# Sequence changes in a minibinder for an ImmA/IrrE peptidase

The target is an ImmA/IrrE family metallo-endopeptidase from Ruminococcus.

Target sequence: MDSAELRNFAEGRDIIVIDGKLRNEQKSISISDRGQCAIVVDSKKIATRAEETVIMAHELGHCETGAFYNERTLELRSRMEFRADKWAIKKLVTEDELIEAFENGILEIWELAEFFGVTEDFMVKVCELYGYYNRVI

Starting binder sequence: SLKAKIEAEKNVKEFDAKVNAIIADTRKDKSRSEEQQKDPVTYLKRLQDLMTALYRNPAYHLEHPRFPPQN

Structure prediction before any mutation:
């Protein structure tokens, strides 16, 4: 699943995606209010299609799970980011797909990331979620 | 700084223009009545207000700013 398919998914969920400039080093945000969600993506700060795919899935994860926080609730950040990432992982890489990749001899993080069209940092999170990081160390 | 304020106002104008185009498209959507269009348009206008505040806030520090969960 790539960024274009994720944008179509967002449209089907009434989630507005806007390509807009963000301040500082921000590449994306999600904003929720009263059951409606919007995603703002700064595409000029995104270097690769794999990075864009991961960012889109992550922001959709915030919208779909209600995983939000702000400067007054920063103690929630770790849990909300994990909830969003968990949704993104399951959307982009099912455990069955990961096992099939292993069976086909795709075993290294960089190989898996290339195969699934995601970033290496994201692929580490995938393996950690499904419990496979102990097998590749 | 003055350069940062000029950039913020440029970003506000560009973002608002994009959202105004979406509002216009929403109002043209014949699959919804005028009453059904009120909630999406209200949200889009609030989004403009929130992004304006974010662009103008010199103390903005959150990597991924989000709305708080409901109390």
């Amino acid at each position: 699943m790539d960024s274009a398919e994720l944008r179509n998914f967002a449209e089907g969920r009434d989630i507005i995606v806007i390509d807009g400039k963000l301040r500082n080093e921000q590449k994306s945000i999600s904003i929720s209010d009263r059951g409606q969600c919007a995603i703002v993506v700064d595409s000029k700060k995104i270097a690769t299609r794999a990075e864009e795919t991961v960012i889109m899935a992550h922001e959709l994860g915030h919208c779909e799970t209600g995983a939000f926080y702000n400067e007054r609730t920063l103690e929630l950040r770790s849990r909300m980011e994990f909830r969003a990432d968990k949704w993104a992982i399951k959307k982009l890489v099912t455990e069955d797909e990961l096992i099939e990749a292993f069976e086909n001899g795709i075993l290294e993080i960089w190989e898996l990331a290339e195969f699934f069209g995601v970033t290496e940092d994201f692929m580490v999170k995938v393996c950690e979620l499904y419990g496979y990081y102990n097998r590749v160390i | 700084s003055l350069k940062a304020k000029i950039e913020a106002e440029k970003n506000v104008k560009e973002f608002d223009a994009k959202v105004n185009a979406i509002i216009a498209d929403t109002r043209k959507d014949k699959s919804r009545s005028e009453e059904q269009q009120k909630d999406p348009v209200t949200y889009l206008k609030r989004l403009q207000d929130l992004m304006t505040a974010l662009y103008r806030n010199p103390a903005y520090h959150l990597e991924h700013p989000r709305f708080p969960p409901q109390n």

All structures and effects of changes described here are computational predictions, not measurements.

## L47F

The template, meaning the best design so far, is initially the starting binder. What does L47F in its second helix do?

Prediction: The modelled interface deteriorates sharply. Leucine rests against target A38, whereas the phenylalanine candidate cannot be placed reliably. The ring may be too bulky for this spot.

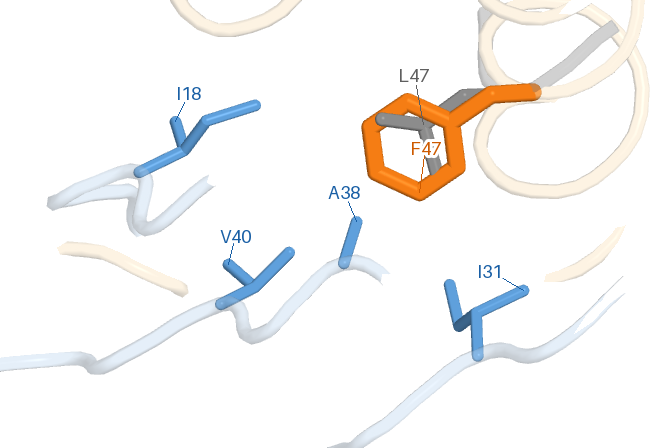
L47F overlaid on the template's pose, with the old side chain gray, the new one orange, and target I18, I31, A38 and V40 blue. These views use one predicted model apiece and draw its polar contacts as dashes; the text follows the consensus of the predictions, so the two can differ.

## N11G

How does N11G in the first helix fare?

Prediction: It underperforms in silico. Asparagine lies against target K21, and with glycine the binding geometry becomes uncertain. Removing the side chain may both cost that contact and loosen the helix.

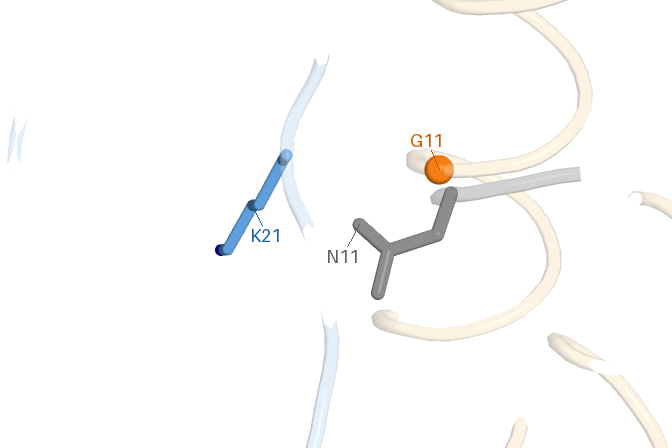
N11G beside target K21.

## Y43F

What follows when Y43F removes a hydroxyl from the second helix?

Prediction: Predicted affinity rises, and Y43F enters the template. Both rings contact target I16, D33, Q36, C37 and A38, but only tyrosine hydrogen-bonds to the target backbone at I31 and A38. Those bonds may not repay the cost of burying a polar group.

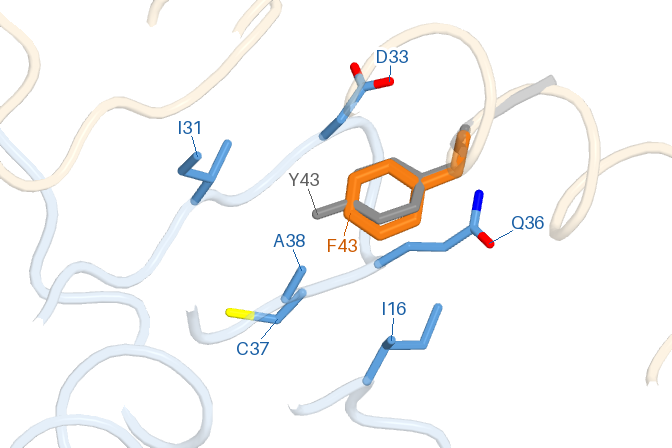
Y43F among target I16, I31, D33, Q36, C37 and A38.

## M51Y

What is the effect of M51Y in the second helix?

Prediction: Predicted affinity falls. Methionine only grazes target K21, L22 and V40, while tyrosine presses against K21 and hydrogen-bonds to its backbone. However, binder L54 and N57 lose their backbone bonds to target R23, suggesting that the ring displaces its neighbours.

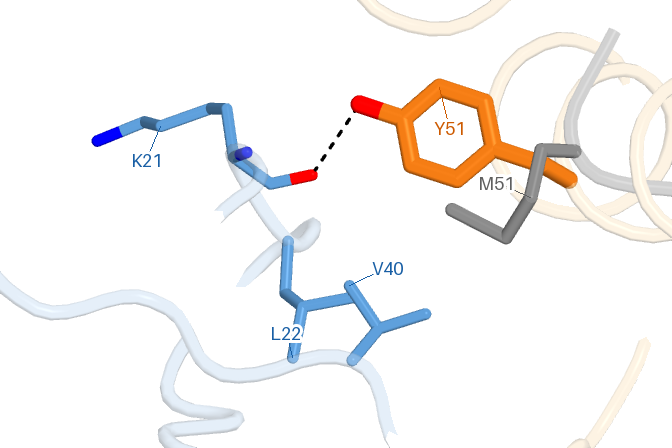
M51Y near target K21, L22 and V40.

## F15S and D39V

How does a candidate combining F15S in the first helix with D39V in the second compare?

Prediction: The modelled interface deteriorates. Serine gives up phenylalanine's packing against target I18 and V40, and valine lacks the backbone hydrogen bond that aspartate makes to target Q36. Lost hydrophobic contact is a plausible cause, though neither change is tested alone.

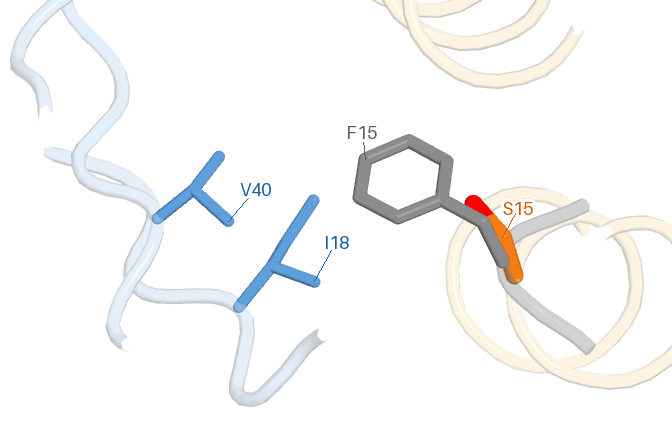
F15S facing target I18 and V40.

## D49A and E63I

What happens when D49A in the second helix and E63I in the following loop remove two negative charges?

Prediction: Predicted affinity holds about level, so neither is kept. Position 49 has no lasting target contact in either form. Isoleucine 63 forfeits a salt bridge to target R77 but still touches Y69 and adds E71, which may compensate.

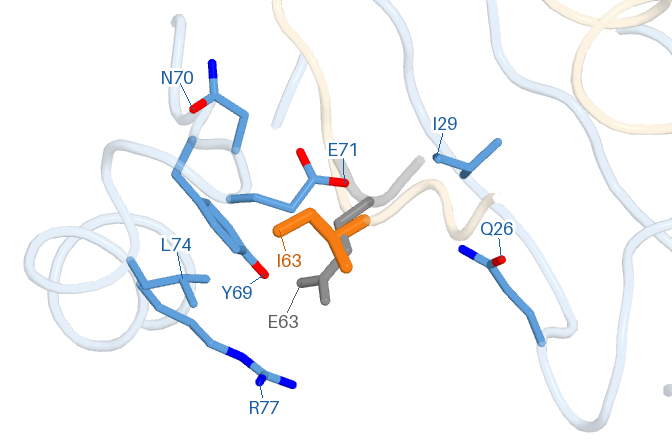
E63I with target residues including Y69, E71 and R77.

## D39T

Does D39T, early in the second helix, make a difference?

Prediction: The candidate roughly ties in silico, and aspartate stays. The backbone hydrogen bond to target Q36 gives way to a glancing contact, suggesting that this bond is dispensable.

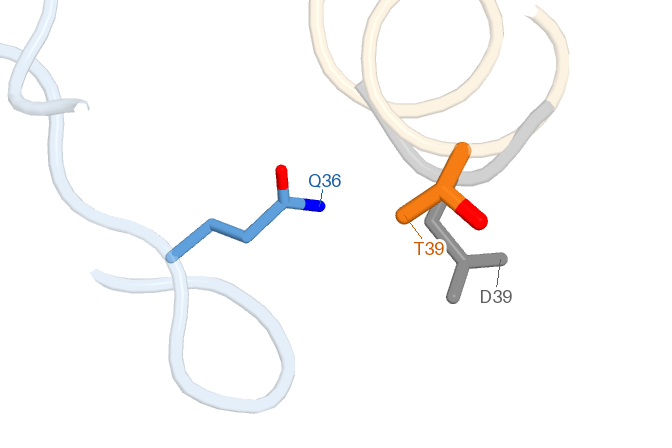
D39T next to target Q36.

## L50P

What comes of L50P in the second helix?

Prediction: Predicted affinity falls steeply. Leucine only brushes target I31, yet the proline candidate has no dependable bound arrangement. Proline lacks the amide hydrogen that a helix needs, so it probably distorts this part of the binder.

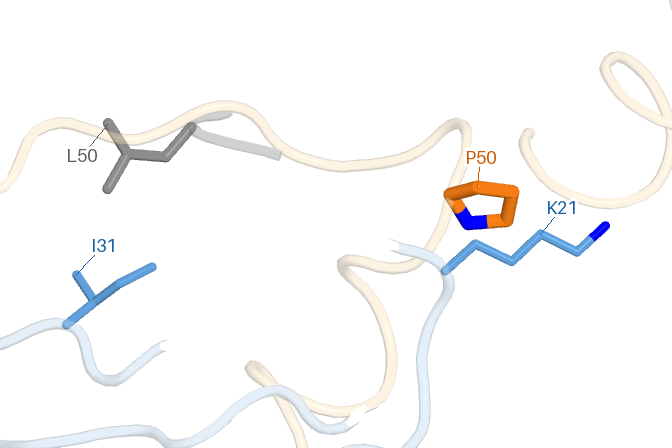
L50P overlaid on the template's pose, with target K21 and I31.

## F67V

How does F67V in the binder's tail perform?

Prediction: The modelled interface is about as good as before, and the template stands. Valine retains contact with target D33 and backbone pairing with S32, but loses I31 and the backbone bond to R34. Binder L50 now meets target I31, perhaps offsetting the loss.

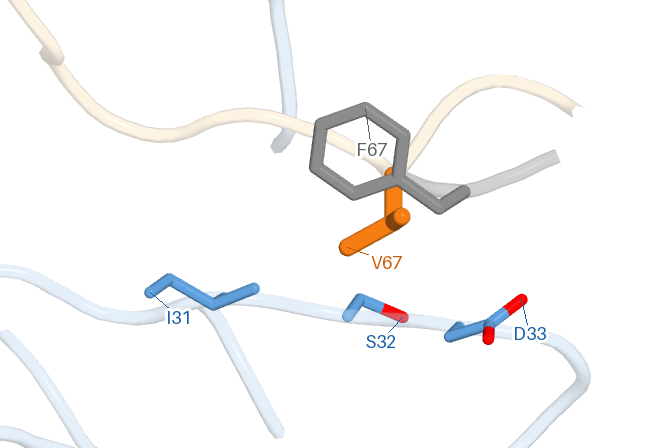
F67V alongside target I31, S32 and D33.

## P65Y

What does P65Y do in the binder's short strand?

Prediction: The modelled interface improves, and the change is carried forward. Proline touches target I29 and I31 and pairs with the backbone of S32. Tyrosine pairs with both target S30 and S32 and lies against N70, while binder F43, L47 and L50 close onto target I31. Restoring an amide hydrogen plausibly allows fuller strand pairing.

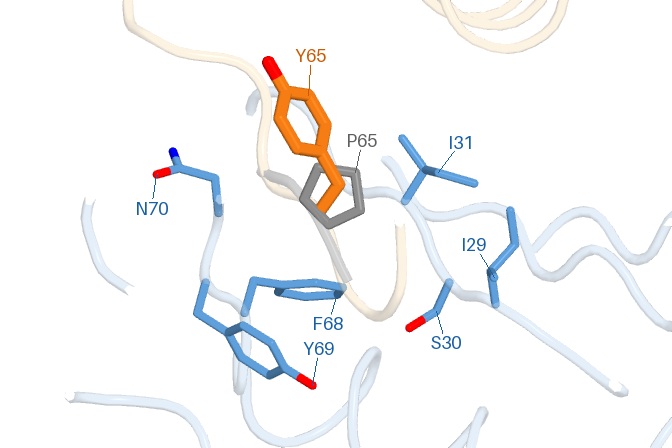
P65Y with target I29, S30, I31, F68, Y69 and N70.

## M51G

What results when M51G removes a side chain from the second helix?

Prediction: The candidate underperforms in silico by a wide margin. In this template methionine reaches target I29. Glycine makes no lasting contact, and binder Y60 loses its backbone bond to target R23. Taken with M51Y, this suggests a need for a flexible, medium-sized hydrophobic residue, although glycine may also weaken the helix.

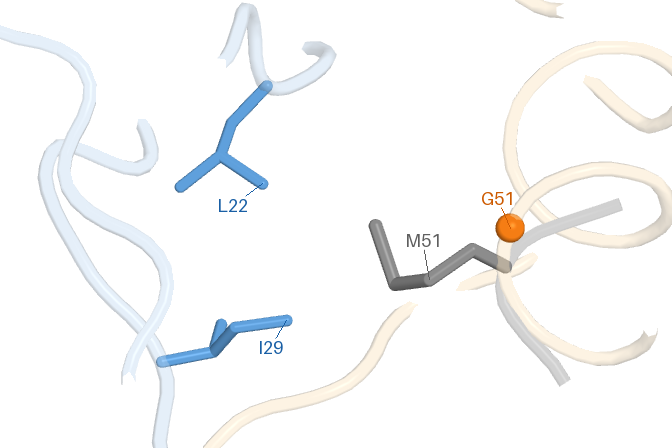
M51G near target L22 and I29.

## F67Y

How does adding a hydroxyl through F67Y affect the design?

Prediction: Predicted affinity falls. Tyrosine keeps the contacts with target S32 and D33, but both it and binder F43 lose target I31. Valine also left I31 in an earlier template, without penalty, so the trouble may be the polar group or its effect on binder F43.

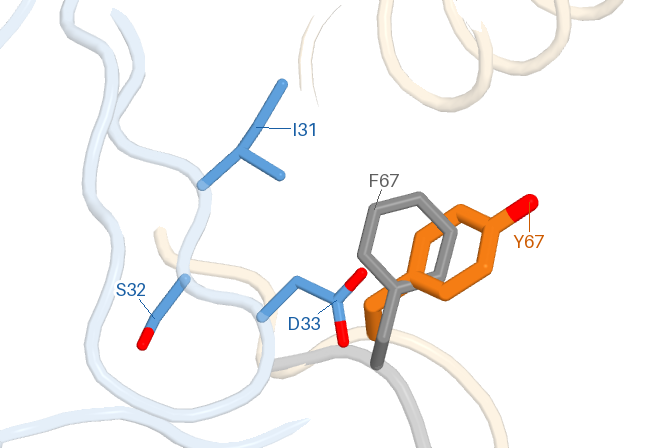
F67Y beside target I31, S32 and D33.

## L54Y

What is the outcome of L54Y, late in the second helix?

Prediction: This candidate outperforms the template in silico and replaces it. Tyrosine preserves leucine's packing and backbone bond with target R23, adds contact with L22, and hydrogen-bonds to Q26 and the R23 backbone. A large ring with a polar tip appears to suit this partly hydrophobic, partly polar target loop.

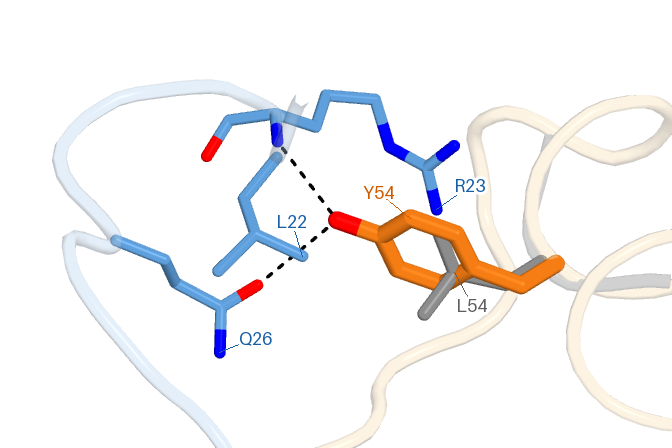
L54Y at target L22, R23 and Q26.

## L62Y and E63P

How do the adjacent loop changes L62Y and E63P fare together?

Prediction: The modelled interface deteriorates. Residue 62 leaves target Q26 and I29 for N70, E71 and L74. Proline 63 keeps backbone pairing with target S30 and touches I29, but loses glutamate's bonds to Y69 and R77. Either change could be responsible.

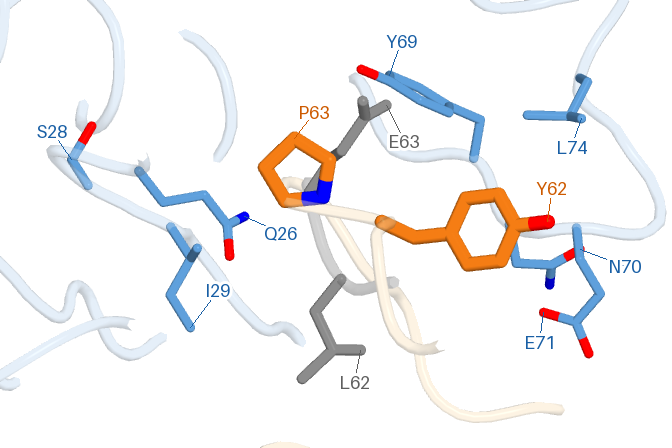
L62Y and E63P with target residues including Q26, I29, Y69, N70, E71 and L74.

## Y54E

What happens when Y54E puts a negative charge in the second helix?

Prediction: Predicted affinity falls. Glutamate keeps the backbone bond to target R23 and forms a salt bridge with it, but loses the ring's packing against L22 and R23 and its extra hydrogen bonds. A charge pair apparently cannot replace that broader fit.

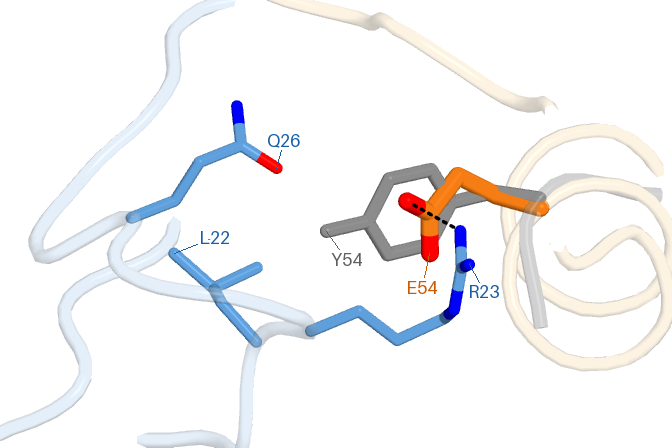
Y54E at target L22, R23 and Q26.

## P40K and F67L

What do P40K in the second helix and F67L in the tail do jointly?

Prediction: Predicted affinity rises, and both join the template. Proline scarcely reaches target Q36, whereas lysine lies along D14 and I16 and forms a salt bridge with D14. Leucine reproduces phenylalanine's contacts with target I31, S32 and D33. The pair is tested only together, so neither change can take the credit.

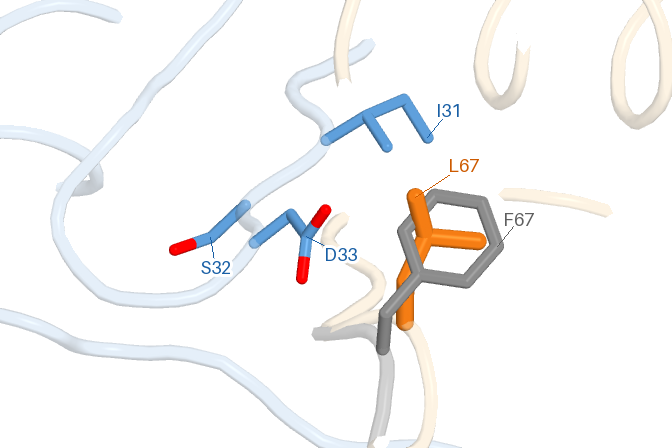
F67L with target I31, S32 and D33.

## R66E

How does the charge reversal R66E in the binder's strand compare?

Prediction: It performs much like the template in silico and is not adopted. Arginine touches target F68 and hydrogen-bonds to the G66 backbone. Glutamate instead bonds to target S32 and the backbones of R34 and Y69, seemingly an even trade.

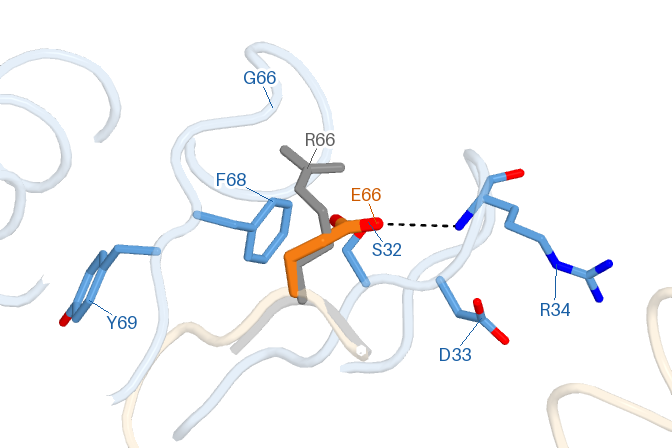
R66E among target S32, D33, R34, G66, F68 and Y69.

## L62I

What is the effect of L62I in the loop before the strand?

Prediction: Predicted affinity is essentially unchanged, and leucine remains. Both isomers touch target I29 and bond through their backbone to Q26, so the branch position seems to matter little.

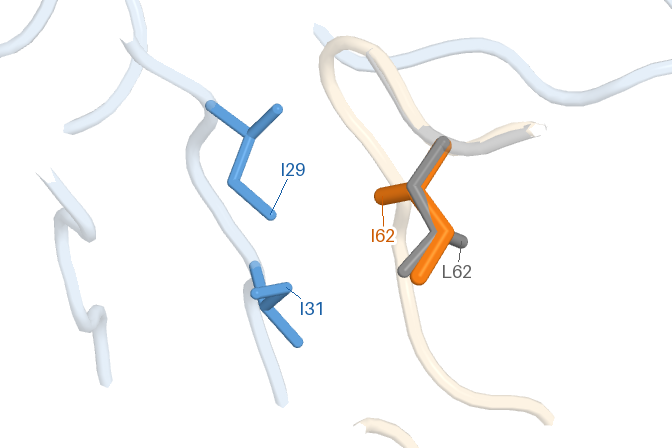
L62I near target I29 and I31.

## The resulting design and what the target favors

The best design carries P40K, Y43F, L54Y, P65Y and F67L. It far outperforms the starting binder in silico, and its interface is modelled with confidence.

Final sequence: SLKAKIEAEKNVKEFDAKVNAIIADTRKDKSRSEEQQKDKVTFLKRLQDLMTAYYRNPAYHLEHYRLPPQN

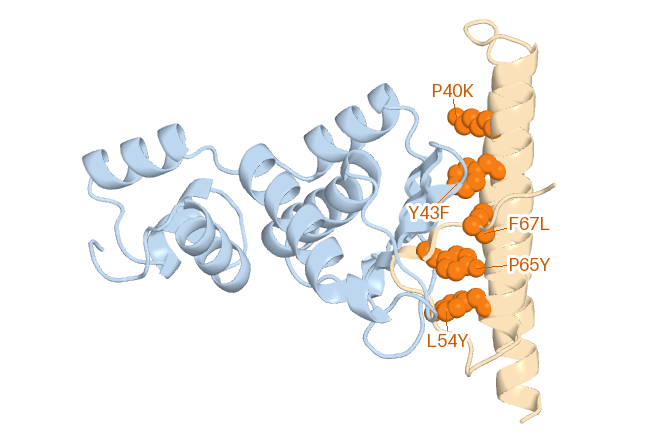
The final complex, with the target pale blue, the binder pale orange and side chains that differ from the start as orange spheres.

The predictions favor a hydrophobic binder face over the target's strand residues I16, I18, I29, I31, A38 and V40. On the binder, that means phenylalanine at 43, leucine at 47, methionine at 51 and probably phenylalanine at 15. Tyrosine is preferred at 54, against the target's L22 and R23, and at 65, where the backbone pairs with target S30 and S32. Lysine at 40, facing target D14, is favored in combination with leucine at 67, a position that tolerates nonpolar residues of several sizes.

Binder positions 39, 62 and 66 each accept at least one alternative. The predictions disfavor glycine at 11 or 51, proline at 50, the aromatic replacements tried at 47 and 51, tyrosine at 43 or 67, and glutamate in place of tyrosine at 54. Across this series, they tend to reward snug packing and backbone pairing more consistently than an added side-chain hydrogen bond or salt bridge.